# Substitutions in an antibody Fv designed against a ferredoxin subunit

Target, the non-heme iron oxygenase ferredoxin subunit of an Elusimicrobiota bacterium: MASKIKLAPESAIKEGQTYVYDVLENKKKVALRRLDGKIYAFEDRCSHDDGELASGPVLENCMIECPRHGARFNIKTGKVLRMPAVVDIETYPVNIKEGDVWIEMPADAG

Starting Fv: VH: QVQLVQSGAEVRKPGASVKVSCKASGDSFSDLYISWVRQAPGQGLEWMGGIVVFPGTTNYAQAFQGRVTITANESTSTAYMELSSLRSEDTAIYYCARNRRYYPNLFYWGAGTLVTVSS VL: DIQMTQSPSTLSASIGDRVTITCRASEGSKYNFAWYQQKPGKAPKLLIYKASTLQSGAPSRFSGSGSGTDFTLTISSLQPDDFATYYCQQAYLPLFTFGGGTKLEIK

This is the structural model for those sequences.
């Protein structure tokens, strides 16, 4: 069963910054980033080494680069774009409700 | 259901090439990392390389660099492995295997394709 | 390429025994570390991924542990169906390789 999770007021999410939230009783980290006015949500996990991703630089064309080994991912789609990662990261649909940022988490991505 | 169906057994002479196919079903093909793994008679598993299907990025084990080519055709959901300059030591079962999205390990395996290289 | 050392190469054990198989990698990540089981004439089958997560359908008597360079597969009470060859694997580029295998035989 998919979960809907409230993360933050929309007004708290500034362009040009990445914000990290612990969800599911600290079992998962979710990053929020506003790009050209729209908020995107992606997992804060590099698929190469399972370490944090959100502290990495955000490059042109909506890419985030893992700070440890330089793997790259598309923030909007989660698509892996550069080795040494070979698999995508998760992304989550975002809804703005009553001025708050909500995401939809899948039940279990087995 | 998830399946990987491989092409049939091949016999080749030394110096030739062989191309093995692997048709995937069950999940979105463009999301897959497809690996090729071989096993010579009585020997262990040897990873040869893999392909991130979209956008087509390949990784090869150093021992096979220059002799192996891995490709994928998204319209047919089929990956290919071609091994050139064959030697008798290349006689083996060749497996294709794939990940589950977000995890790089080999969750699903084909049944294998026997390639025999002999004079 | 990066080295993977799996031991023992052959292990002889009796039904009911607790067995341990080890794998050492020169580098890697537990999050990309897996164990596979292979029976004669069959393709390998994923048993454990992320070093310690049991694959769906695998018996609970199998467990994995480790991080860094040293990893173990444990079978708590050996059953007849467990006599097979086991392989460890790192899927952590540039280290994307298998251990040499452990053949588990009836004593």
């Amino acid at each position: 069963m998919a979960s809907k999770i409230k993360l933050a007021p929309e007004s708290a999410i500034k362009e040009g910054q990445t914000y990290v939230y612990d969800v599911l009783e600290n079992k998962k980290k979710v990053a929020l980033r506003r790009l050209d006015g729209k908020i995107y949500a992606f997992e804060d996990r590099c698929s190469h080494d399972d370490g944090e991703l959100a502290s990495g630089p955000v490059l042109e064309n909506c890419m985030i680069e893992c700070p440890r080994h330089g793997a790259r991912f598309n923030i909007k789609t989660g698509k892996v774009l550069r080795m040494p990662a070979v698999v995508d990261i998760e992304t989550y649909p975002v809804n703005i409700k009553e001025g708050d940022v909500w995401i939809e988490m899948p039940a279990d991505a087995g | 259901q998830v399946q990987l169906v491989q092409s049939g057994a091949e016999v080749r002479k030394p110096g030739a090439s062989v191309k093995v196919s692997c048709k995937a079903s069950g999940d979105s093909f463009s999301d897959l990392y497809i690996s090729w793994v071989r096993q010579a008679p009585g020997q262990g598993l040897e990873w040869m390389g893999g392909i991130v299907v979209f956008p087509g990025t390949t990784n090869y084990a150093q021992a096979f660099q220059g002799r192996v080519t891995i490709t994928a055709n998204e319209s047919t959901s089929t990956a290919y492995m071609e091994l050139s300059s064959l030697r008798s030591e290349d006689t083996a079962i060749y497996y294709c295997a794939r990940n589950r999205r977000y995890y790089p390990n080999l969750f699903y395996w084909g049944a294998g394709t026997l390639v025999t290289v002999s004079s | 390429d990066i080295q993977m050392t799996q031991s023992p190469s052959t292990l002889s054990a009796s039904i009911g025994d607790r067995v341990t198989i080890t794998c050492r990698a020169s580098e890697g990540s537990k999050y990309n570390f897996a164990w596979y089981q292979q029976k004669p004439g069959k393709a390998p089958k994923l048993l454990i991924y992320k070093a310690s997560t049991l694959q769906s359908g695998a018996p609970s008597r199998f467990s994995g542990s480790g991080s860094g360079t040293d990893f173990t597969l444990t079978i708590s009470s050996l059953q007849p169906d467990d006599f097979a060859t086991y392989y460890c694997q790192q899927a952590y580029l540039p280290l994307f390789t298998f251990g040499g295998g452990t053949k588990l035989e009836i004593k």

The site is made of loops, with a largely nonpolar stretch from Leu81 to Val87 flanked by Lys79, Asp88 and Glu90. A neighboring loop supplies Arg45, His48, Asp49 and Asp50. Binder residues are labeled VH or VL, and unlabeled residues belong to the target. Numbering is sequential along each chain and follows no antibody scheme. Every structure, gain, loss and unchanged result here is computed rather than measured.

## VL Leu93Gly

Glycine in place of VL Leu93 gives a predicted loss against the starting design, which remains the current lead. The leucine rests against Pro84 and Val86, and its backbone hydrogen-bonds to His48. Glycine only grazes these residues, and a new salt bridge from VH Asp31 to Lys79 does not compensate. A side chain here probably helps seat the loop.

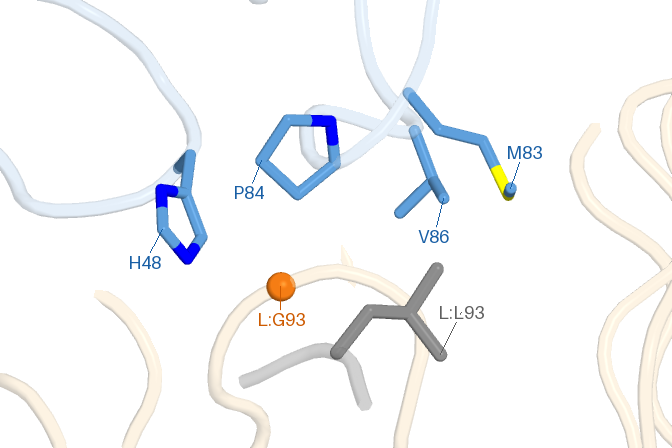
Glycine (orange) in place of VL Leu93 (gray), with target His48, Met83, Pro84 and Val86 in blue. Dashes in these pictures mark polar contacts in a single prediction; only those that persist from model to model count as bonds in the text.

## VH Ser30Gln

Glutamine in place of VH Ser30 brings a large predicted loss. The serine hydrogen-bonds through its backbone to Lys79, whereas the variant cannot be placed reliably on the target. A longer side chain may disturb this part of CDR-H1.

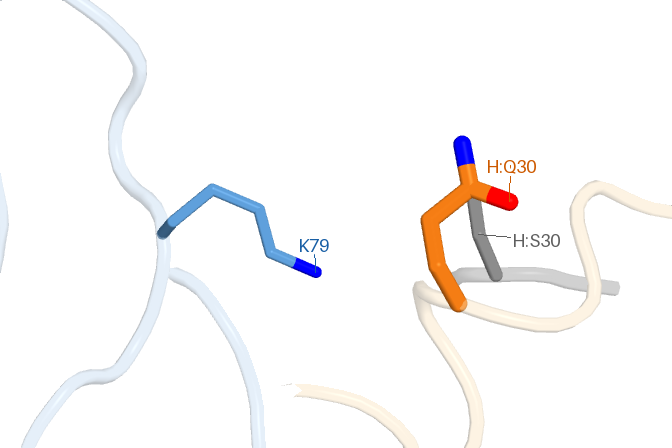
Glutamine in place of VH Ser30, with target Lys79.

## VH Thr57Trp

With tryptophan in place of VH Thr57, the prediction is essentially unchanged. Threonine contacts Met83, and the larger indole also reaches Leu81 and Arg82. However, VH Phe54 no longer lies against Lys79, and VH Arg101 loses its salt bridge to Asp88 as VH Asp31 forms one with Lys79. These changes may cancel, and threonine stays.

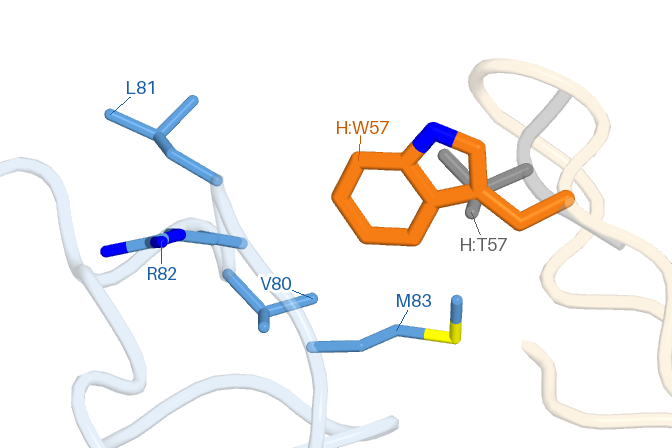
Tryptophan in place of VH Thr57, with target Val80, Leu81, Arg82 and Met83.

## VH Tyr102Lys

Lysine in place of VH Tyr102 causes a large predicted loss. The tyrosine lies across Asp88, Ile89 and Glu90, with a backbone hydrogen bond to Arg45. Although lysine complements the nearby acids in charge, no dependable complex emerges, suggesting that the ring's broad surface matters more.

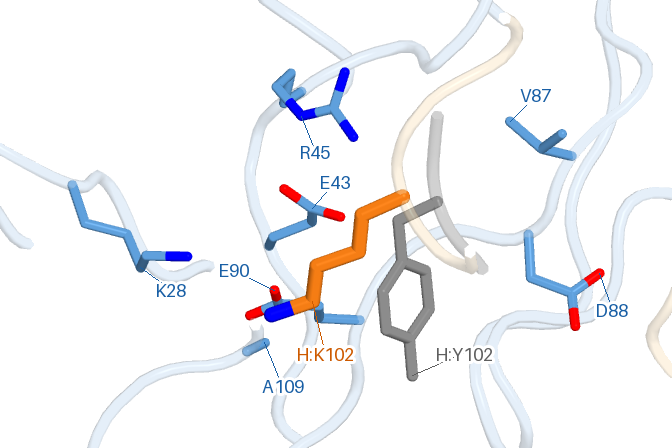
Lysine in place of VH Tyr102, overlaid on the earlier pose, with target Arg45, Asp88 and Glu90.

## VH Ser30Gly, Thr57Arg and Asn59Tyr; VL Ser29Tyr

This variant has glycine in place of VH Ser30, arginine in place of VH Thr57, and tyrosine in place of both VH Asn59 and VL Ser29. The predicted loss is large. Originally, VH Ser30 bonds to Lys79 and VH Thr57 meets Met83, while the other two make only marginal contact. The variant's placement is too uncertain to identify a cause.

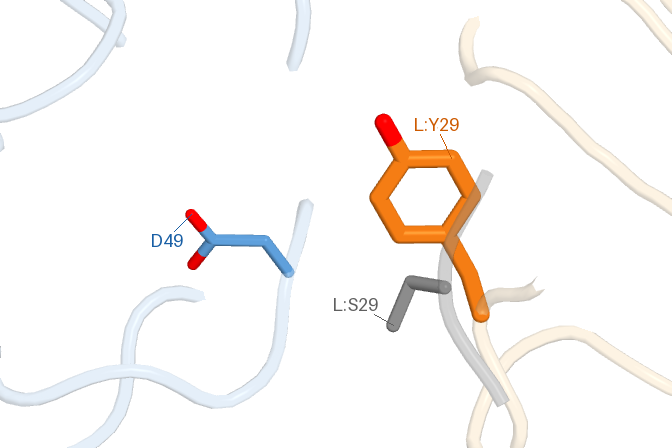
Tyrosine in place of VL Ser29, with target Asp49.

## VH Tyr33Met and Val52Arg; VL Tyr92Gln

Methionine in place of VH Tyr33, arginine in place of VH Val52 and glutamine in place of VL Tyr92 together produce a large predicted loss. Both original VH residues sit against Val86, and VL Tyr92 against His48 and Asp49. Charge beside nonpolar Val86 is a plausible liability, but the new contacts cannot be established.

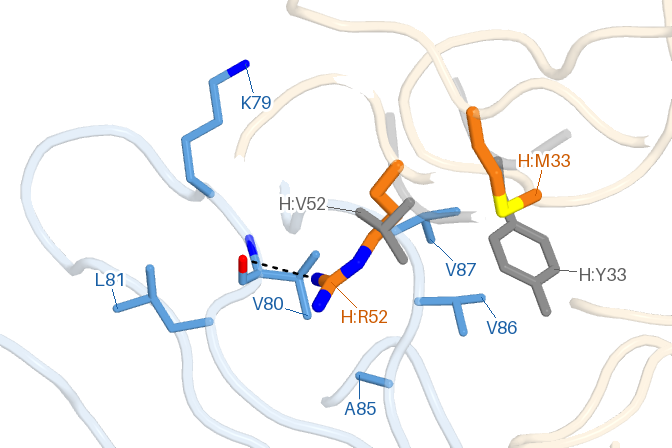
Arginine in place of VH Val52 and methionine in place of VH Tyr33, with target Leu81, Ala85, Val86 and Val87.

## VH Thr58Gln; VL Ser29Arg and Leu93Met

Combining glutamine in place of VH Thr58, arginine in place of VL Ser29 and methionine in place of VL Leu93 yields a predicted loss. The first two positions give up faint contacts with Met83 and Asp49, respectively. Methionine meets His48 and Val86 but lacks the leucine's Pro84 contact and backbone bond to His48, so the branched leucine may fit better.

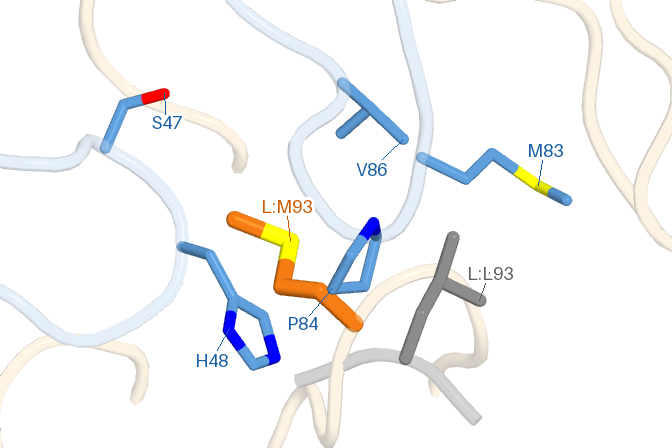
Methionine in place of VL Leu93, with target His48, Pro84 and Val86.

## VH Ser30Ile, Val52Met, Phe54Ser and Tyr102Arg

Isoleucine in place of VH Ser30, methionine in place of VH Val52, serine in place of VH Phe54 and arginine in place of VH Tyr102 lead to a large predicted loss. The original residues engage Lys79, Val86, Arg45 and Asp88 through Glu90. With so much of the interface altered, the variant has no trustworthy orientation, and no single substitution can be blamed.

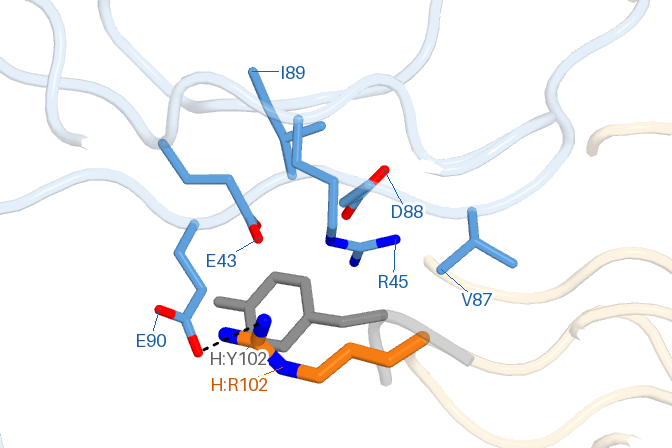
Arginine in place of VH Tyr102, with target Arg45, Asp88, Ile89 and Glu90.

## VH Tyr33Arg

Arginine in place of VH Tyr33 is enough for a large predicted loss. The aromatic ring covers Val86, a surface that offers a charged group no partner. That mismatch may explain why the complex is no longer modeled with confidence.

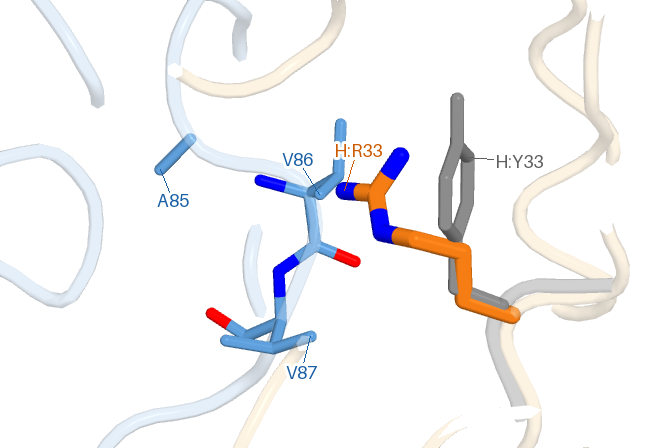
Arginine in place of VH Tyr33, overlaid on the earlier pose, with target Ala85, Val86 and Val87.

## VH Ser30Trp and Tyr103Leu; VL Tyr31Ile

With tryptophan in place of VH Ser30, leucine in place of VH Tyr103 and isoleucine in place of VL Tyr31, the predicted loss is large. In the current lead, these positions respectively bond to Lys79, brush Val87 and lean on Asp50. The variant's geometry is unresolved, leaving their separate effects unknown.

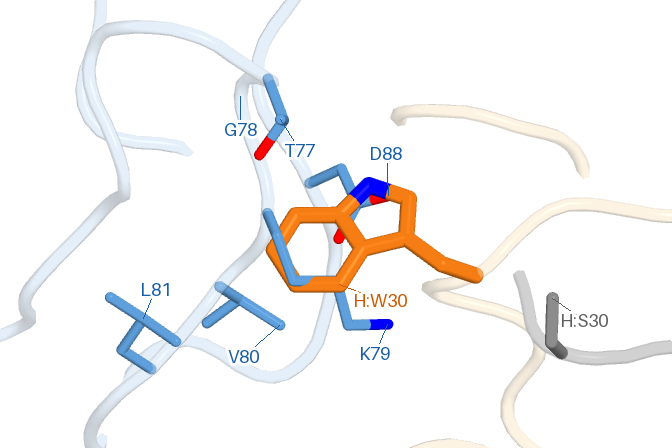
Tryptophan in place of VH Ser30, overlaid on the earlier pose, with target Thr77, Lys79, Leu81 and Asp88.

## VH Ser30Trp

Tryptophan in place of VH Ser30, taken alone, gives a large predicted loss. No reliable complex forms, so this substitution could account for the preceding result. As with glutamine, bulk may be unwelcome where the backbone meets Lys79, although the unfavorable glycine-containing variant leaves open whether small size is sufficient.

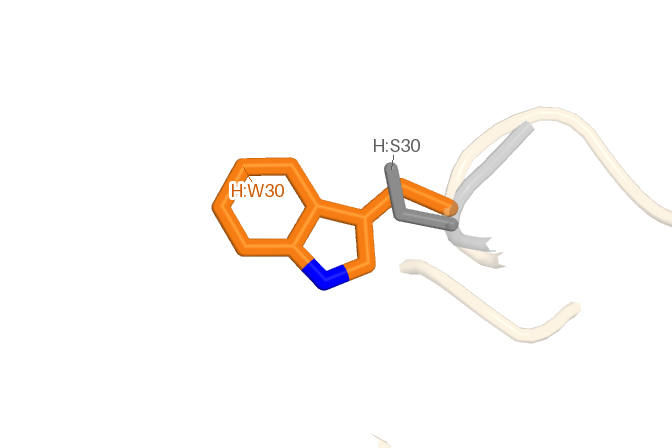
Tryptophan in place of VH Ser30, overlaid on the earlier pose, with no target residue near enough to draw.

## VH Thr57Gln and Asn59Ala; VL Tyr92His

Glutamine in place of VH Thr57, alanine in place of VH Asn59 and histidine in place of VL Tyr92 yield a predicted gain, and this variant becomes the current lead. Glutamine keeps the Met83 contact and adds a hydrogen bond to its backbone. VH Ala59 and VH Val52 also settle against Met83, VH Pro55 meets Leu81, and VH Asp31 pairs with Lys79.

Histidine retains only a trace of the tyrosine's contact, and VH Phe54 loses its backbone bond to Lys79. Closer enclosure of the nonpolar methionine probably outweighs these changes, though no substitution is isolated.

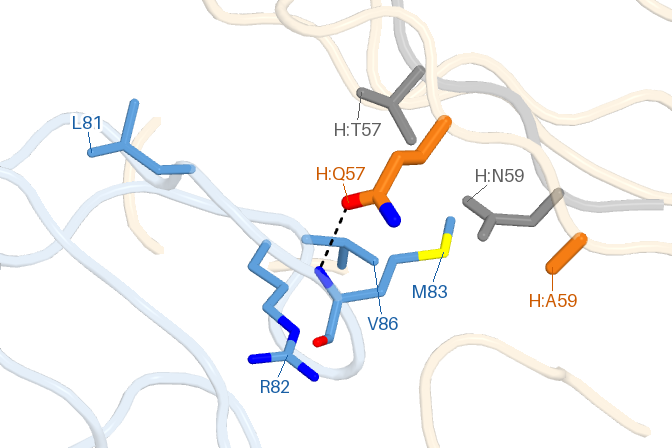
Glutamine in place of VH Thr57 and alanine in place of VH Asn59, with target Leu81, Arg82, Met83 and Val86.

## VH Val52Ile

Isoleucine in place of VH Val52 brings a predicted gain and is carried forward. Both residues contact Met83 and Val86, so no new partner explains the result. The extra carbon may fill the space between them better while preserving a branched, nonpolar shape.

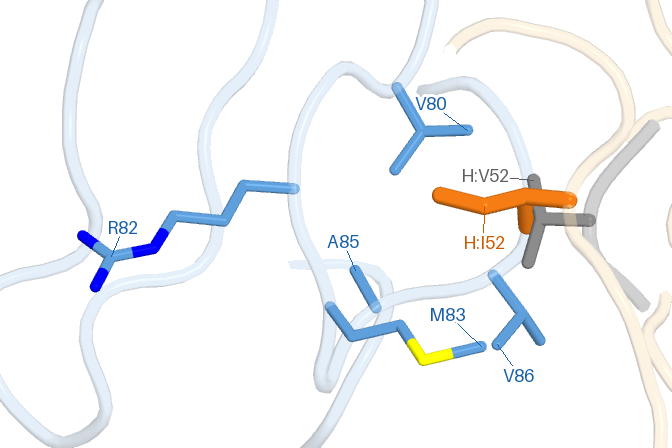
Isoleucine in place of VH Val52, with target Met83, Ala85 and Val86.

## VH Ile52Val and Gln57Thr; VL Pro94Ser

Two reversions, valine in place of VH Ile52 and threonine in place of VH Gln57, accompany serine in place of VL Pro94. A large predicted loss follows. Valine no longer reaches Met83, threonine lacks the bond to its backbone, and VH Phe54 and VH Pro55 leave Leu81. Serine trades nonpolar contact with Pro84 for a hydrogen bond to its backbone. Added VL contacts with His48, Asp49 and His69 apparently cannot offset the looser CDR-H2 fit.

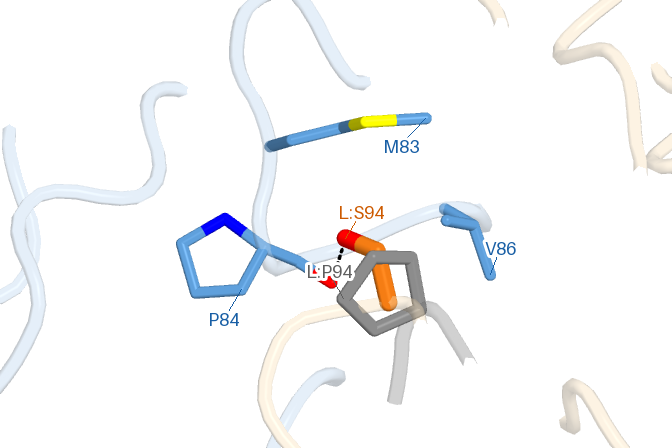
Serine in place of VL Pro94, with target Met83, Pro84 and Val86.

## VH Pro55Leu, Gln57Glu and Tyr102Lys; VL Pro94Ser

Leucine in place of VH Pro55, glutamate in place of VH Gln57, lysine in place of VH Tyr102 and serine in place of VL Pro94 amount to a predicted loss. Leucine keeps the Leu81 contact and serine again bonds to the Pro84 backbone, but glutamate only skims Arg82 and Met83. Lysine forms a salt bridge with Glu90, yet abandons Asp88 and Ile89 and approaches the like-charged Lys28. VH Arg101 also loses its salt bridge to Asp88. Lysine can thus be accommodated in this background, though it seems a poor replacement for the ring.

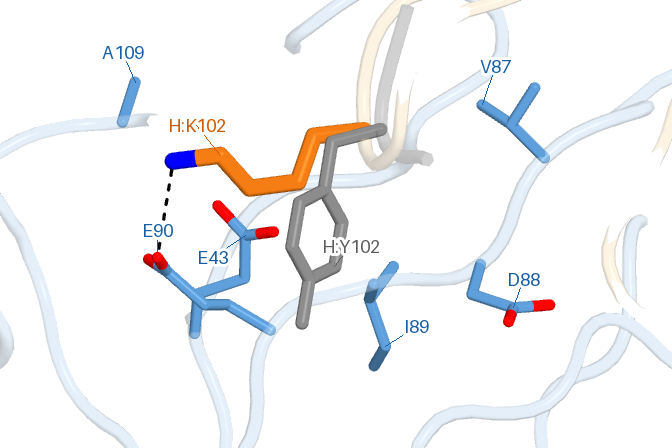
Lysine in place of VH Tyr102, with target Asp88, Ile89 and Glu90.

## VH Tyr103Arg; VL Tyr31Pro and Asn32Asp

Arginine in place of VH Tyr103, proline in place of VL Tyr31 and aspartate in place of VL Asn32 leave the prediction about level and are not retained. Arginine exchanges a glancing Val87 contact for proximity to positive Arg45, proline largely withdraws from Asp50, and aspartate drops a faint His48 contact. VH Asn99 also leaves Val87. The three substituted positions appear fairly tolerant.

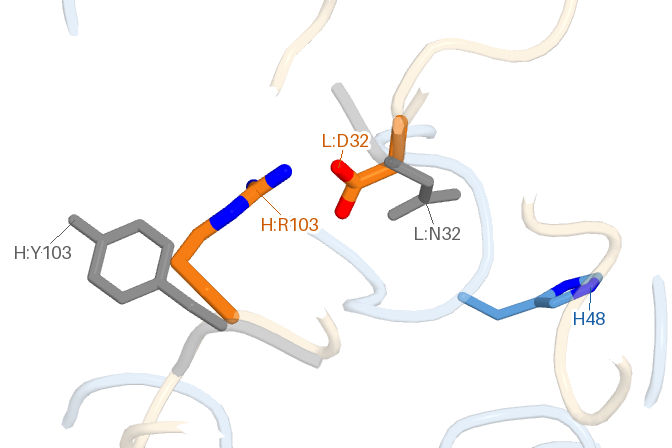
Arginine in place of VH Tyr103 and aspartate in place of VL Asn32, with target His48.

## VH Pro55Leu and Asn99Thr; VL Pro94Ala and Leu95Ser

This variant has leucine in place of VH Pro55, threonine in place of VH Asn99, alanine in place of VL Pro94 and serine in place of VL Leu95. A predicted gain makes it the current lead. The partners stay the same: Leu81 for leucine, Val87 for threonine, Met83 and Pro84 for alanine, and nothing persistent for serine.

Elsewhere, backbone hydrogen bonds form from VH Arg101 to Asp88 and from VH Tyr102 to Arg45, although VH Arg101 nears positive Lys79. VH Gln57 loses its bond to Met83, VH Phe54 leaves Leu81, and VL Leu93 sits less snugly against His48. Better seating of CDR-H3 may explain the gain, which belongs to the set as a whole.

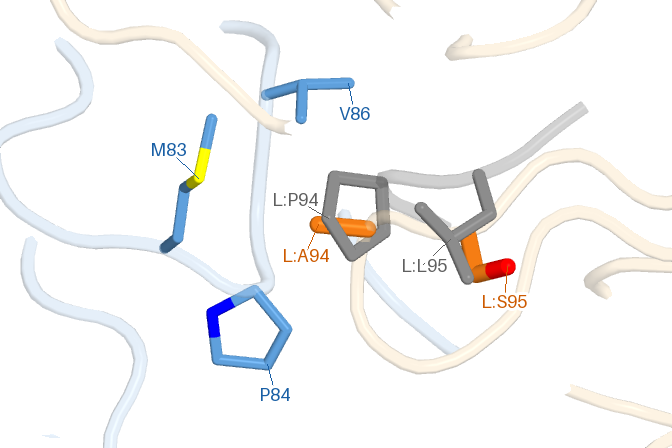
Alanine in place of VL Pro94 and serine in place of VL Leu95, with target Met83, Pro84 and Val86.

## VH Arg100Lys and Pro104Ala; VL Lys50Gln

Lysine in place of VH Arg100, alanine in place of VH Pro104 and glutamine in place of VL Lys50 make no appreciable predicted difference and are not kept. The new lysine is as peripheral as the arginine, alanine loosens contact with Val87, and glutamine turns a salt bridge with Asp50 into a hydrogen bond. New contacts from VH Arg101 to Thr77 and VL Phe96 to Val86 may compensate.

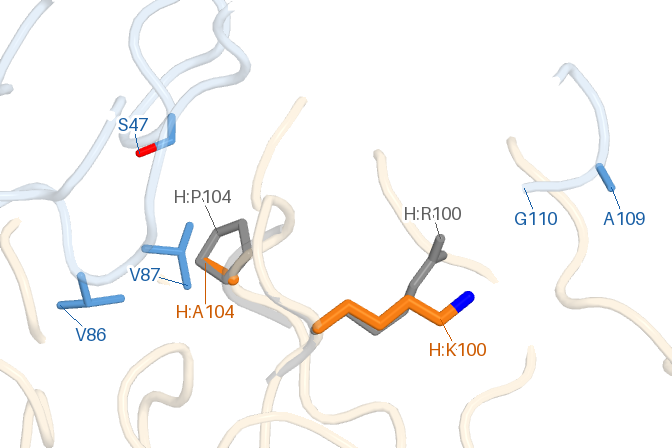
Alanine in place of VH Pro104 and lysine in place of VH Arg100, with target Val86, Val87 and Gly110.

## The resulting design and the target's preferences

The best design overall shows a large predicted gain over the start and has a confidently modeled interface. Its new residues are Ile52, Leu55, Gln57, Ala59 and Thr99 in VH, and His92, Ala94 and Ser95 in VL.

Final Fv: VH: QVQLVQSGAEVRKPGASVKVSCKASGDSFSDLYISWVRQAPGQGLEWMGGIIVFLGQTAYAQAFQGRVTITANESTSTAYMELSSLRSEDTAIYYCARTRRYYPNLFYWGAGTLVTVSS VL: DIQMTQSPSTLSASIGDRVTITCRASEGSKYNFAWYQQKPGKAPKLLIYKASTLQSGAPSRFSGSGSGTDFTLTISSLQPDDFATYYCQQAHLASFTFGGGTKLEIK

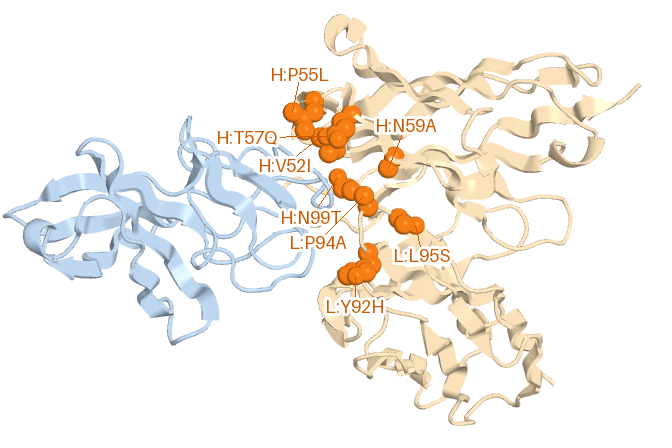
The final complex, with the target pale blue, the binder pale orange and side chains that differ from the start as orange spheres.

The predictions favor close nonpolar coverage of Leu81, Met83, Pro84, Val86 and Val87. The clearest single improvement is VH Ile52, a branched side chain against Met83 and Val86. Single substitutions also support keeping aromatic VH Tyr33 over Val86, aliphatic VL Leu93 beside Pro84, aromatic VH Tyr102 across Asp88 through Glu90, and compact VH Ser30 at Lys79. Uncharged VH Gln57 and small VH Ala59 and VL Ala94 around Met83 are favored only as parts of combinations, as are VH Leu55 at Leu81 and VH Thr99 at Val87.

The predictions disfavor bulk at VH position 30, positive charge against Val86, removal of the VL Leu93 side chain, and a basic residue in place of VH Tyr102. On this site, shape fit and backbone hydrogen bonds appear to count for more than added charge pairs.